# Substitutions in a minibinder against a Dethiosulfovibrio acetyltransferase

The target is a GCN5-related N-acetyltransferase from Dethiosulfovibrio.

Target sequence: MFKNLKDVSEETRLKLLRWRNSPSVASKMLNSKEITLEEHLFWVRRVVQDVTKNILVAFYDDIPVGIISFRGIDIENQHAEWGFYIGEDKYRGRGLGSFMLREIIRIGFCEFKLRRLYTSVLSTNEKAIAMYVRYGFRIEGCWREHLFRDGKPVDIYWMGMLNTEKRADLS

Starting binder sequence: MTEEMRVYERFFDRFYQELIDARASGDRARIRRASRRFSELERGLGFFDYFGPRDAPSAEELEKKAAAI

Co-folded model of the target and the binder:
Amino acid sequence: MFKNLKDVSEETRLKLLRWRNSPSVASKMLNSKEITLEEHLFWVRRVVQDVTKNILVAFYDDIPVGIISFRGIDIENQHAEWGFYIGEDKYRGRGLGSFMLREIIRIGFCEFKLRRLYTSVLSTNEKAIAMYVRYGFRIEGCWREHLFRDGKPVDIYWMGMLNTEKRADLS
Amino acid sequence: MTEEMRVYERFFDRFYQELIDARASGDRARIRRASRRFSELERGLGFFDYFGPRDAPSAEELEKKAAAI
Repeated sequence: MFKNLKDVSEETRLKLLRWRNSPSVASKMLNSKEITLEEHLFWVRRVVQDVTKNILVAFYDDIPVGIISFRGIDIENQHAEWGFYIGEDKYRGRGLGSFMLREIIRIGFCEFKLRRLYTSVLSTNEKAIAMYVRYGFRIEGCWREHLFRDGKPVDIYWMGMLNTEKRADLS
Repeated sequence: MTEEMRVYERFFDRFYQELIDARASGDRARIRRASRRFSELERGLGFFDYFGPRDAPSAEELEKKAAAI
């Protein structure tokens, strides 16, 4: 079950902040700096009104477990950037990531009628890259050594997929 | 609200309102210009982004970047 960010409780919106600031989620983000409560509430206020964005909270047995996001939604050029995360380690390893990615693909191509979906991912996030490849995404570019983490440079891969390339079982 | 947030909100409200007005007008050239400027504002300021690169500039830096768009 997915609910739009504008339709979830204040408690759930605060949980998103705790997830975003957790080491397991923050370490996978291009921006790993801690988000303050004031920054988070400011972001929520803006994003729920923004027609170029769509943030959905995933629920399992009525418990919020993660989010998916679309940003840069461009109906003229028919593309959008996407992202998702699972909120806590205890929800990982249960097929939830695959379920969320399938839903991203369905929403982007079938509901938004887009021609193209794309995302960025740290080069060190090998599991995510492998999953994205499995679903039909291809590396289209690389920001070499864009980040520096734990004493090492880290590349950012940009991956994309066209609607015509989606797996038949995803429609 | 911090001074950085107030600067960001002021430019966001201005550029976003023009995007909405342009879409309502149906003028495709206006829509393309507004869309490009809004996208540049979002990338250029980088103030708050849950999923992408972030730079945490001062209010003065935000003002300068946004004014250049």

All complexes described here are computed models, so both structures and outcomes are predictions rather than measurements.

## Glu42His/Phe51Asn

Glu42His/Phe51Asn ranks lower than the starting design, which remains the running best. The binder's Glu42 forms a salt bridge with target Lys53, and its Phe51 rests against target Met29, Ile67 and Ser69. The mutant cannot be placed reliably, but losing either the charge or the ring could be costly.

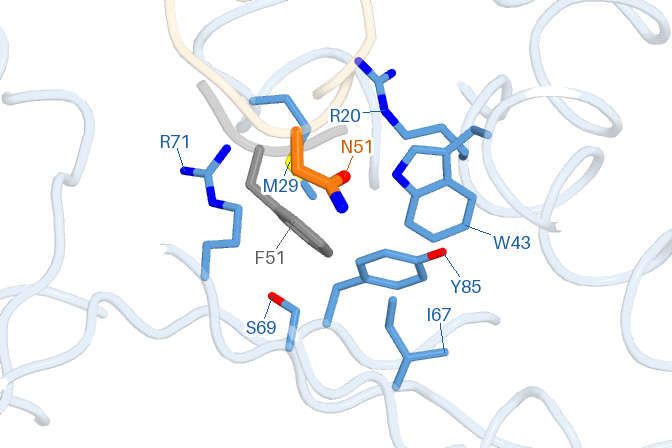
Phe51Asn, with the old side chain gray, the new one orange, and target residues including Met29, Ile67 and Ser69 blue. Throughout, dashed lines are the polar contacts of just the one model drawn; the description keeps to bonds found in a majority of the models.

## Tyr16Trp/Asp49Ala

Tyr16Trp/Asp49Ala underperforms heavily in silico. The substitutions remove a hydroxyl that hydrogen-bonds to the target backbone at Gln49 and Val51, and a carboxylate paired with target Arg71. Either loss may matter, though the mutant's own contacts are uncertain.

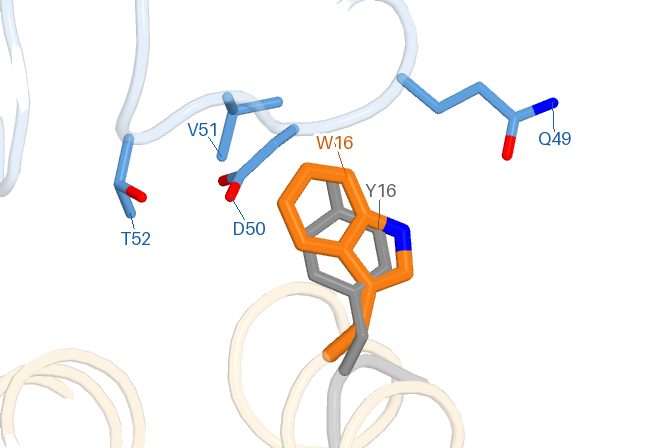
Tyr16Trp beside target Gln49, Asp50, Val51 and Thr52.

## Gly52Asp/Pro53Val

Gly52Asp/Pro53Val ranks about level with the running best and is not kept. Binder residue 52 only grazes the target in either form, while valine trades proline's packing on target Leu30 for a glancing contact with Asn31, apparently at little cost.

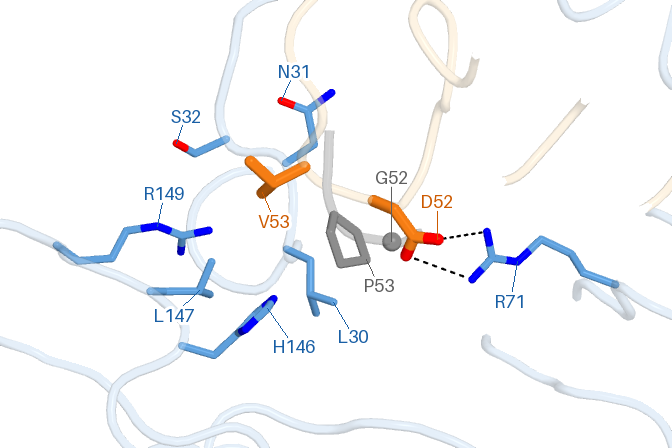
Gly52Asp/Pro53Val near target Leu30, Asn31 and Arg71.

## Tyr50Pro/Pro53Asn

Tyr50Pro/Pro53Asn ranks higher and becomes the running best. Binder Pro50 gives up target His40 but retains packing on Arg20 and Trp43 and the backbone hydrogen bond to Arg20. Binder Asn53 still meets target Leu30. The binder's Phe51 gains a backbone hydrogen bond to target Arg71, although its Glu9 loses a salt bridge to target Arg45. Proline may favor a useful loop shape, but neither substitution is tested alone.

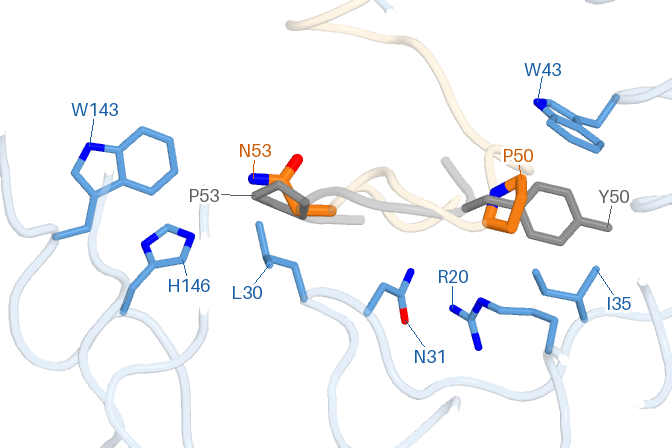
Tyr50Pro/Pro53Asn with target Arg20, Leu30, Trp43 and His146.

## Met5Gln/Asn53Pro

Met5Gln/Asn53Pro is predicted to diminish binding sharply. Binder Met5 lies against target Glu38, Glu39 and Phe42, where polar glutamine may pack less well. Restoring the binder's Pro53 could also strain a loop that now holds Pro50. No dependable model of the mutant complex settles the question.

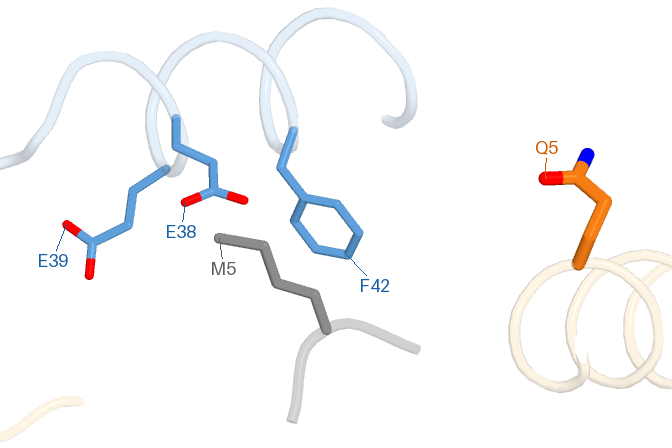
Met5Gln, overlaid on the earlier design's pose, by target Glu38, Glu39 and Phe42.

## Tyr16Met/Phe48Tyr

Tyr16Met/Phe48Tyr outperforms the running best in silico and replaces it. Binder Met16 lacks tyrosine's hydrogen bonds but still covers target Asp50 and Val51. The binder's Leu19 now packs against that valine and its Arg23 bonds to the valine's backbone, suggesting that flexible methionine lets the helix settle closer. Binder Tyr48, which keeps target Glu39 but loses Phe42, may also contribute.

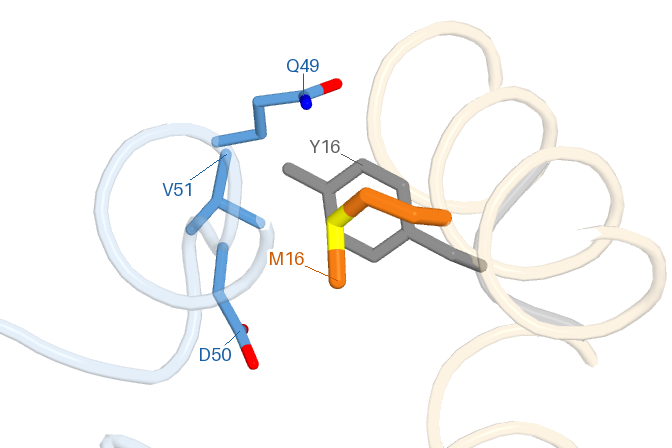
Tyr16Met against target Gln49, Asp50 and Val51.

## Leu19Phe/Phe47Arg

Leu19Phe/Phe47Arg ranks far lower. Binder Phe19 reaches target Thr52 as well as Val51, but binder Arg23 loses its hold on that valine. In the binder loop, Arg47 exchanges aromatic packing on target Phe42 for a backbone hydrogen bond to Asn31. The added contacts apparently fail to offset those lost.

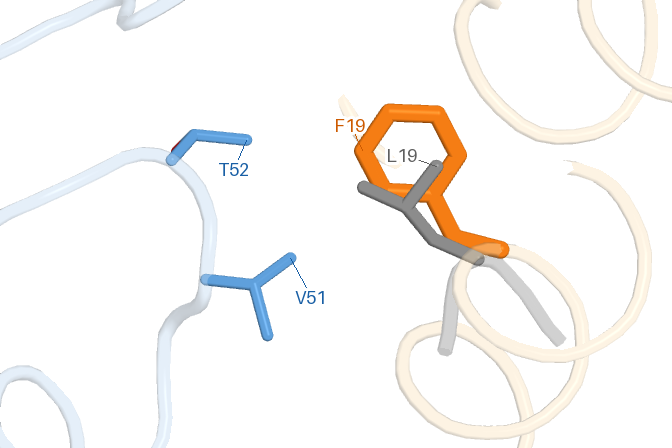
Leu19Phe beside target Val51 and Thr52.

## Glu9Ala/Leu19Gly

Glu9Ala/Leu19Gly underperforms by a wide margin in silico, and its placement is unresolved. In the running best, Glu9 contacts target Phe42 and again pairs with Arg45, while Leu19 covers target Val51. Truncation probably weakens both sites, and glycine may destabilize the helix.

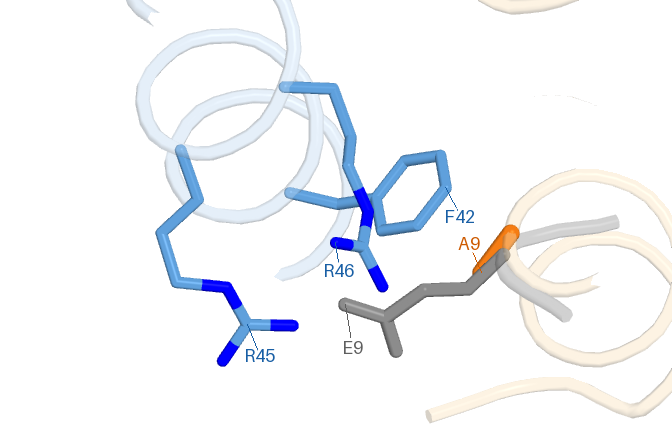
Glu9Ala near target Phe42, Arg45 and Arg46.

## Met5Leu/Pro50Glu

Met5Leu/Pro50Glu is predicted to diminish binding greatly. Binder Leu5 loses target Glu39, whereas binder Glu50 gains a hydrogen bond to target Ser69 and a salt bridge to Arg71. The contacts do not explain the drop, although burying a charge near target Ile55 and Ile67 might.

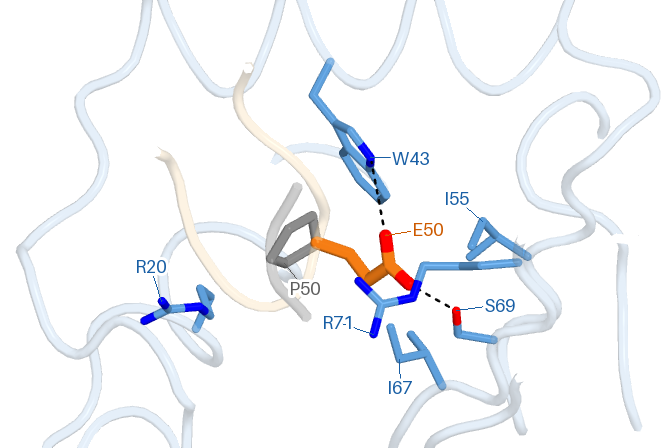
Pro50Glu among target Arg20, Trp43, Ile55, Ile67, Ser69 and Arg71.

## Phe38Met/Asp49Asn

Phe38Met/Asp49Asn ranks lower. Neither new residue holds a lasting contact, so the ring's packing on target Asp50 and Thr52 and the salt bridge to target Arg71 both disappear. Asparagine resembles aspartate in shape, which suggests that the latter contact depends on charge.

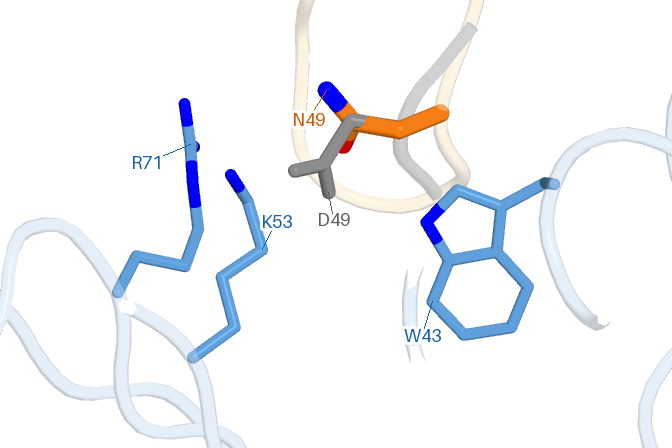
Asp49Asn with target Trp43, Lys53 and Arg71.

## Phe12Leu/Phe51Ile

Phe12Leu/Phe51Ile falls far below the running best in silico. Binder Phe51 spans target Met29, Ser69, Arg71, Gly83 and Tyr85, whereas isoleucine reaches only Trp43. Binder Leu12 keeps target Arg46 but loses Asp50. Branched aliphatic side chains seem unable to cover the same surfaces as flat rings.

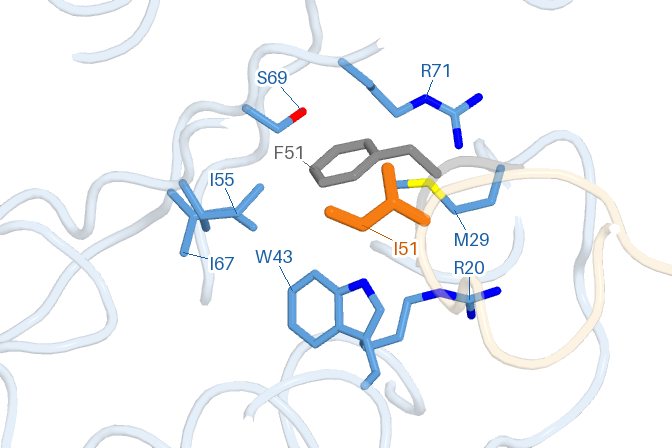
Phe51Ile amid target Met29, Trp43, Ile67, Ser69 and Arg71.

## Glu9Asp/Pro50Tyr

Glu9Asp/Pro50Tyr underperforms in silico. Binder Asp9 adds a salt bridge to target Arg46, and binder Tyr50 adds packing on target Ile35 and His40, so the contacts leave the result unexplained. Aspartate's weaker helix preference or the loss of proline's rigidity may be responsible.

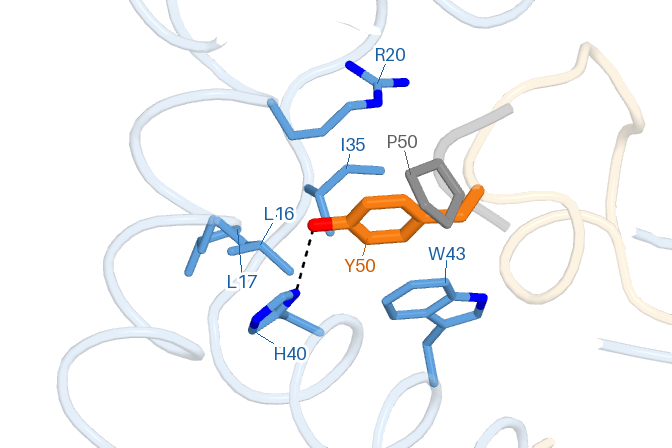
Pro50Tyr beside target Arg20, Ile35, His40 and Trp43.

## Phe12His/Asp49Lys

Phe12His/Asp49Lys is predicted to diminish binding. Binder His12 hydrogen-bonds to target Arg46 and Asp50, but its helix loses contacts with target Val51. Binder Lys49 forfeits the salt bridge to target Arg71 and may be repelled by that arginine.

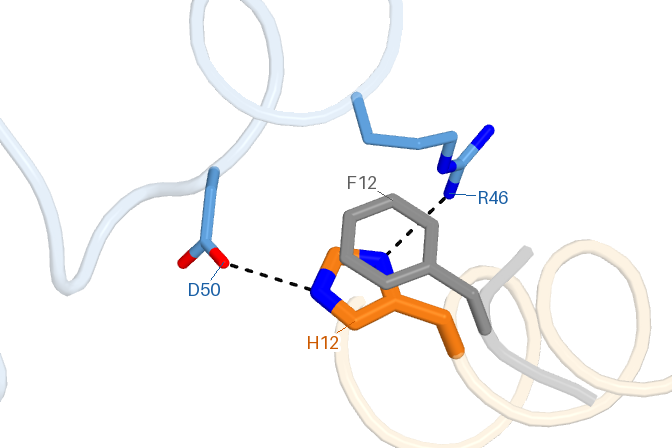
Phe12His next to target Arg46 and Asp50.

## Phe38Tyr/Glu42Asp

Phe38Tyr/Glu42Asp is predicted to boost binding and is carried forward. Binder Tyr38 preserves the packing on target Asp50 and Thr52 and adds hydrogen bonds to Asp50 and Lys53. Binder Asp42, like glutamate, pairs with target Lys53 while lying near the like-charged Asp50. The new hydroxyl is a plausible cause, though not an isolated one, and binder Tyr48 also gains a backbone hydrogen bond to target Arg46.

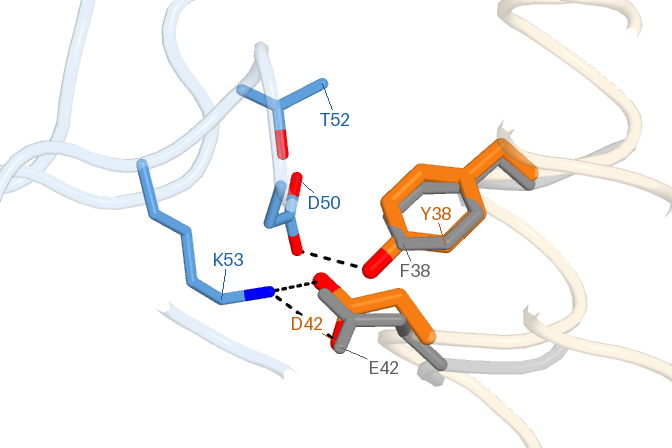
Phe38Tyr/Glu42Asp facing target Asp50, Thr52 and Lys53.

## Tyr8His/Arg14Lys

Tyr8His/Arg14Lys ranks much lower than the new running best. Binder Tyr8 lies against target Phe42 and Arg46, while the smaller histidine keeps only Phe42. New salt bridges from the binder's Glu9 and Asp13 to target Arg46 apparently do not compensate. Binder residue 14 has no stable target contact in either form.

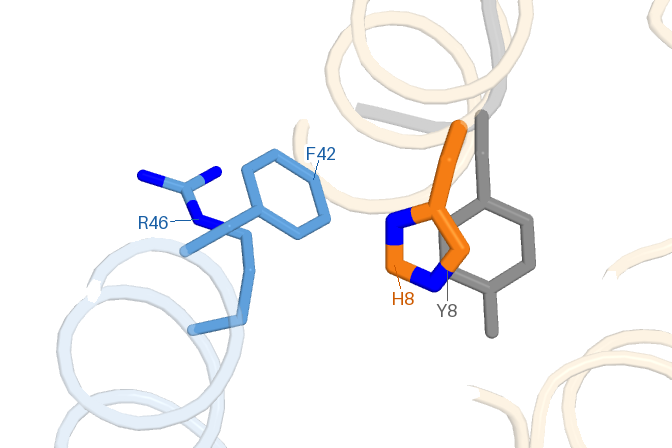
Tyr8His with target Phe42 and Arg46.

## Tyr8His/Phe47Gly

Tyr8His/Phe47Gly underperforms severely in silico. Binder His8 again misses target Arg46, and binder Gly47 loses both the packing on target Phe42 and a backbone hydrogen bond to Arg46. Both substitutions thus strip contacts from the same patch.

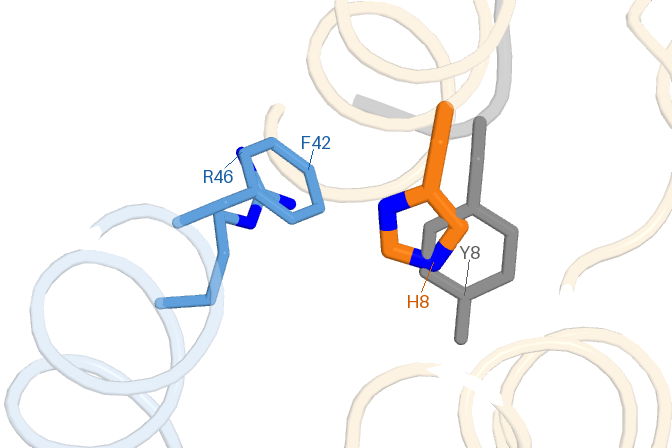
Tyr8His beside target Phe42 and Arg46.

## Asp21Ala/Phe47Gly

Asp21Ala/Phe47Gly ranks far lower. Binder residue 21 makes no persistent target contact before or after, whereas glycine again gives up target Phe42 and Arg46. The missing ring and a looser loop are the likelier causes, though an indirect effect of the alanine remains possible.

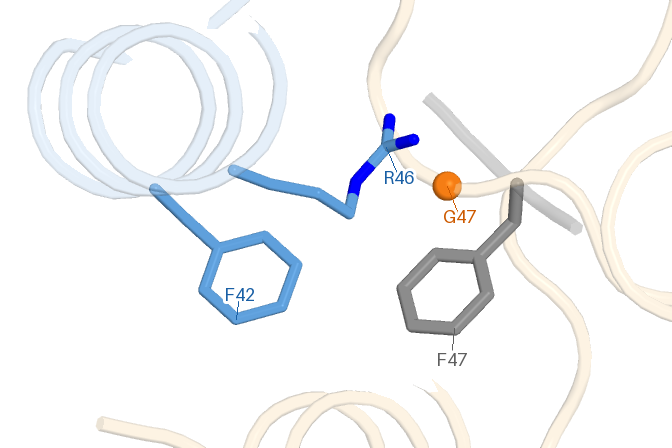
Phe47Gly near target Phe42 and Arg46.

## Tyr8His/Gln17Gly

Tyr8His/Gln17Gly ranks lower. Binder residue 17 does not steadily engage the target in either form, and binder His8 once more loses target Arg46. Every mutant carrying this histidine underperforms, which suggests a preference for tyrosine, although the drop varies with the accompanying substitution.

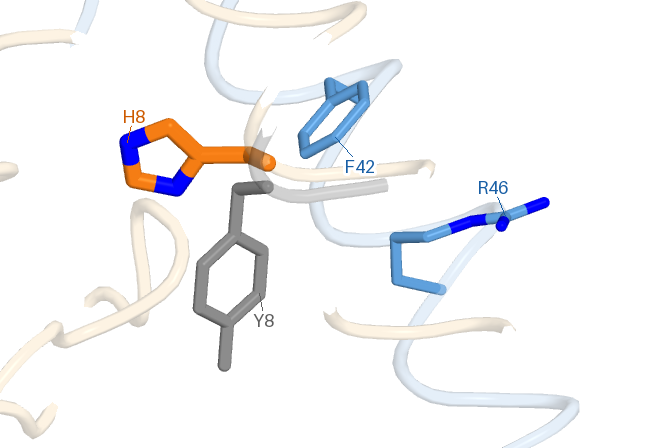
Tyr8His against target Phe42 and Arg46.

## The final design and what the target favors

The best design overall carries Tyr16Met/Phe38Tyr/Glu42Asp/Phe48Tyr/Tyr50Pro/Pro53Asn. It ranks far higher than the start, and its interface is modelled with confidence.

Final binder sequence: MTEEMRVYERFFDRFMQELIDARASGDRARIRRASRRYSELDRGLGFYDPFGNRDAPSAEELEKKAAAI

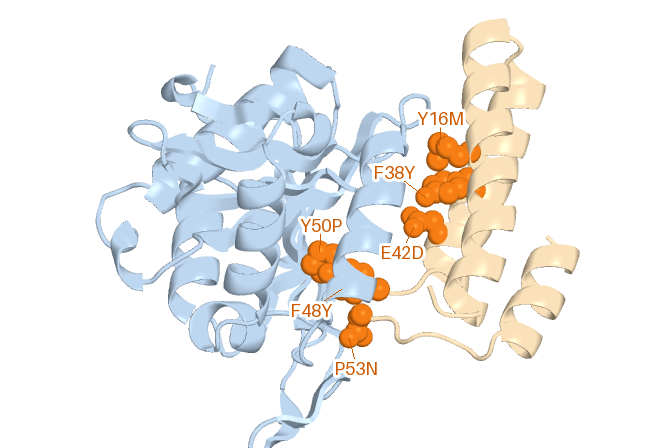
The final complex, with the target pale blue, the binder pale orange, and side chains that differ from the start as orange spheres.

Because the substitutions come in pairs, preferences at single positions are inferred. On the binder's first helix, the predictions favor Met5, an acidic Glu9 and aromatic Tyr8 and Phe12 along the target helix bearing Phe42, Arg45 and Arg46. The binder's hydrophobic Met16, Leu19 and Ile20 surround target Val51, whose backbone bonds to binder Arg23. On the second helix, a hydroxyl-bearing ring at 38 suits target Asp50 and Lys53, and an acid at 42 pairs with that lysine.

In the binder loop, the predictions favor aromatic rings at 47 and 48 against the target helix, a negative charge at 49 for target Arg71, and proline at 50 together with asparagine at 53. Binder Phe51 supplies a broad ring against target Met29 and the adjacent strands.

The models argue against shrinking the rings at binder positions 8, 12, 47 and 51, neutralizing or reversing the charge at 49, and disturbing the packing around target Val51. Extra salt bridges alone do not ensure stronger predicted binding.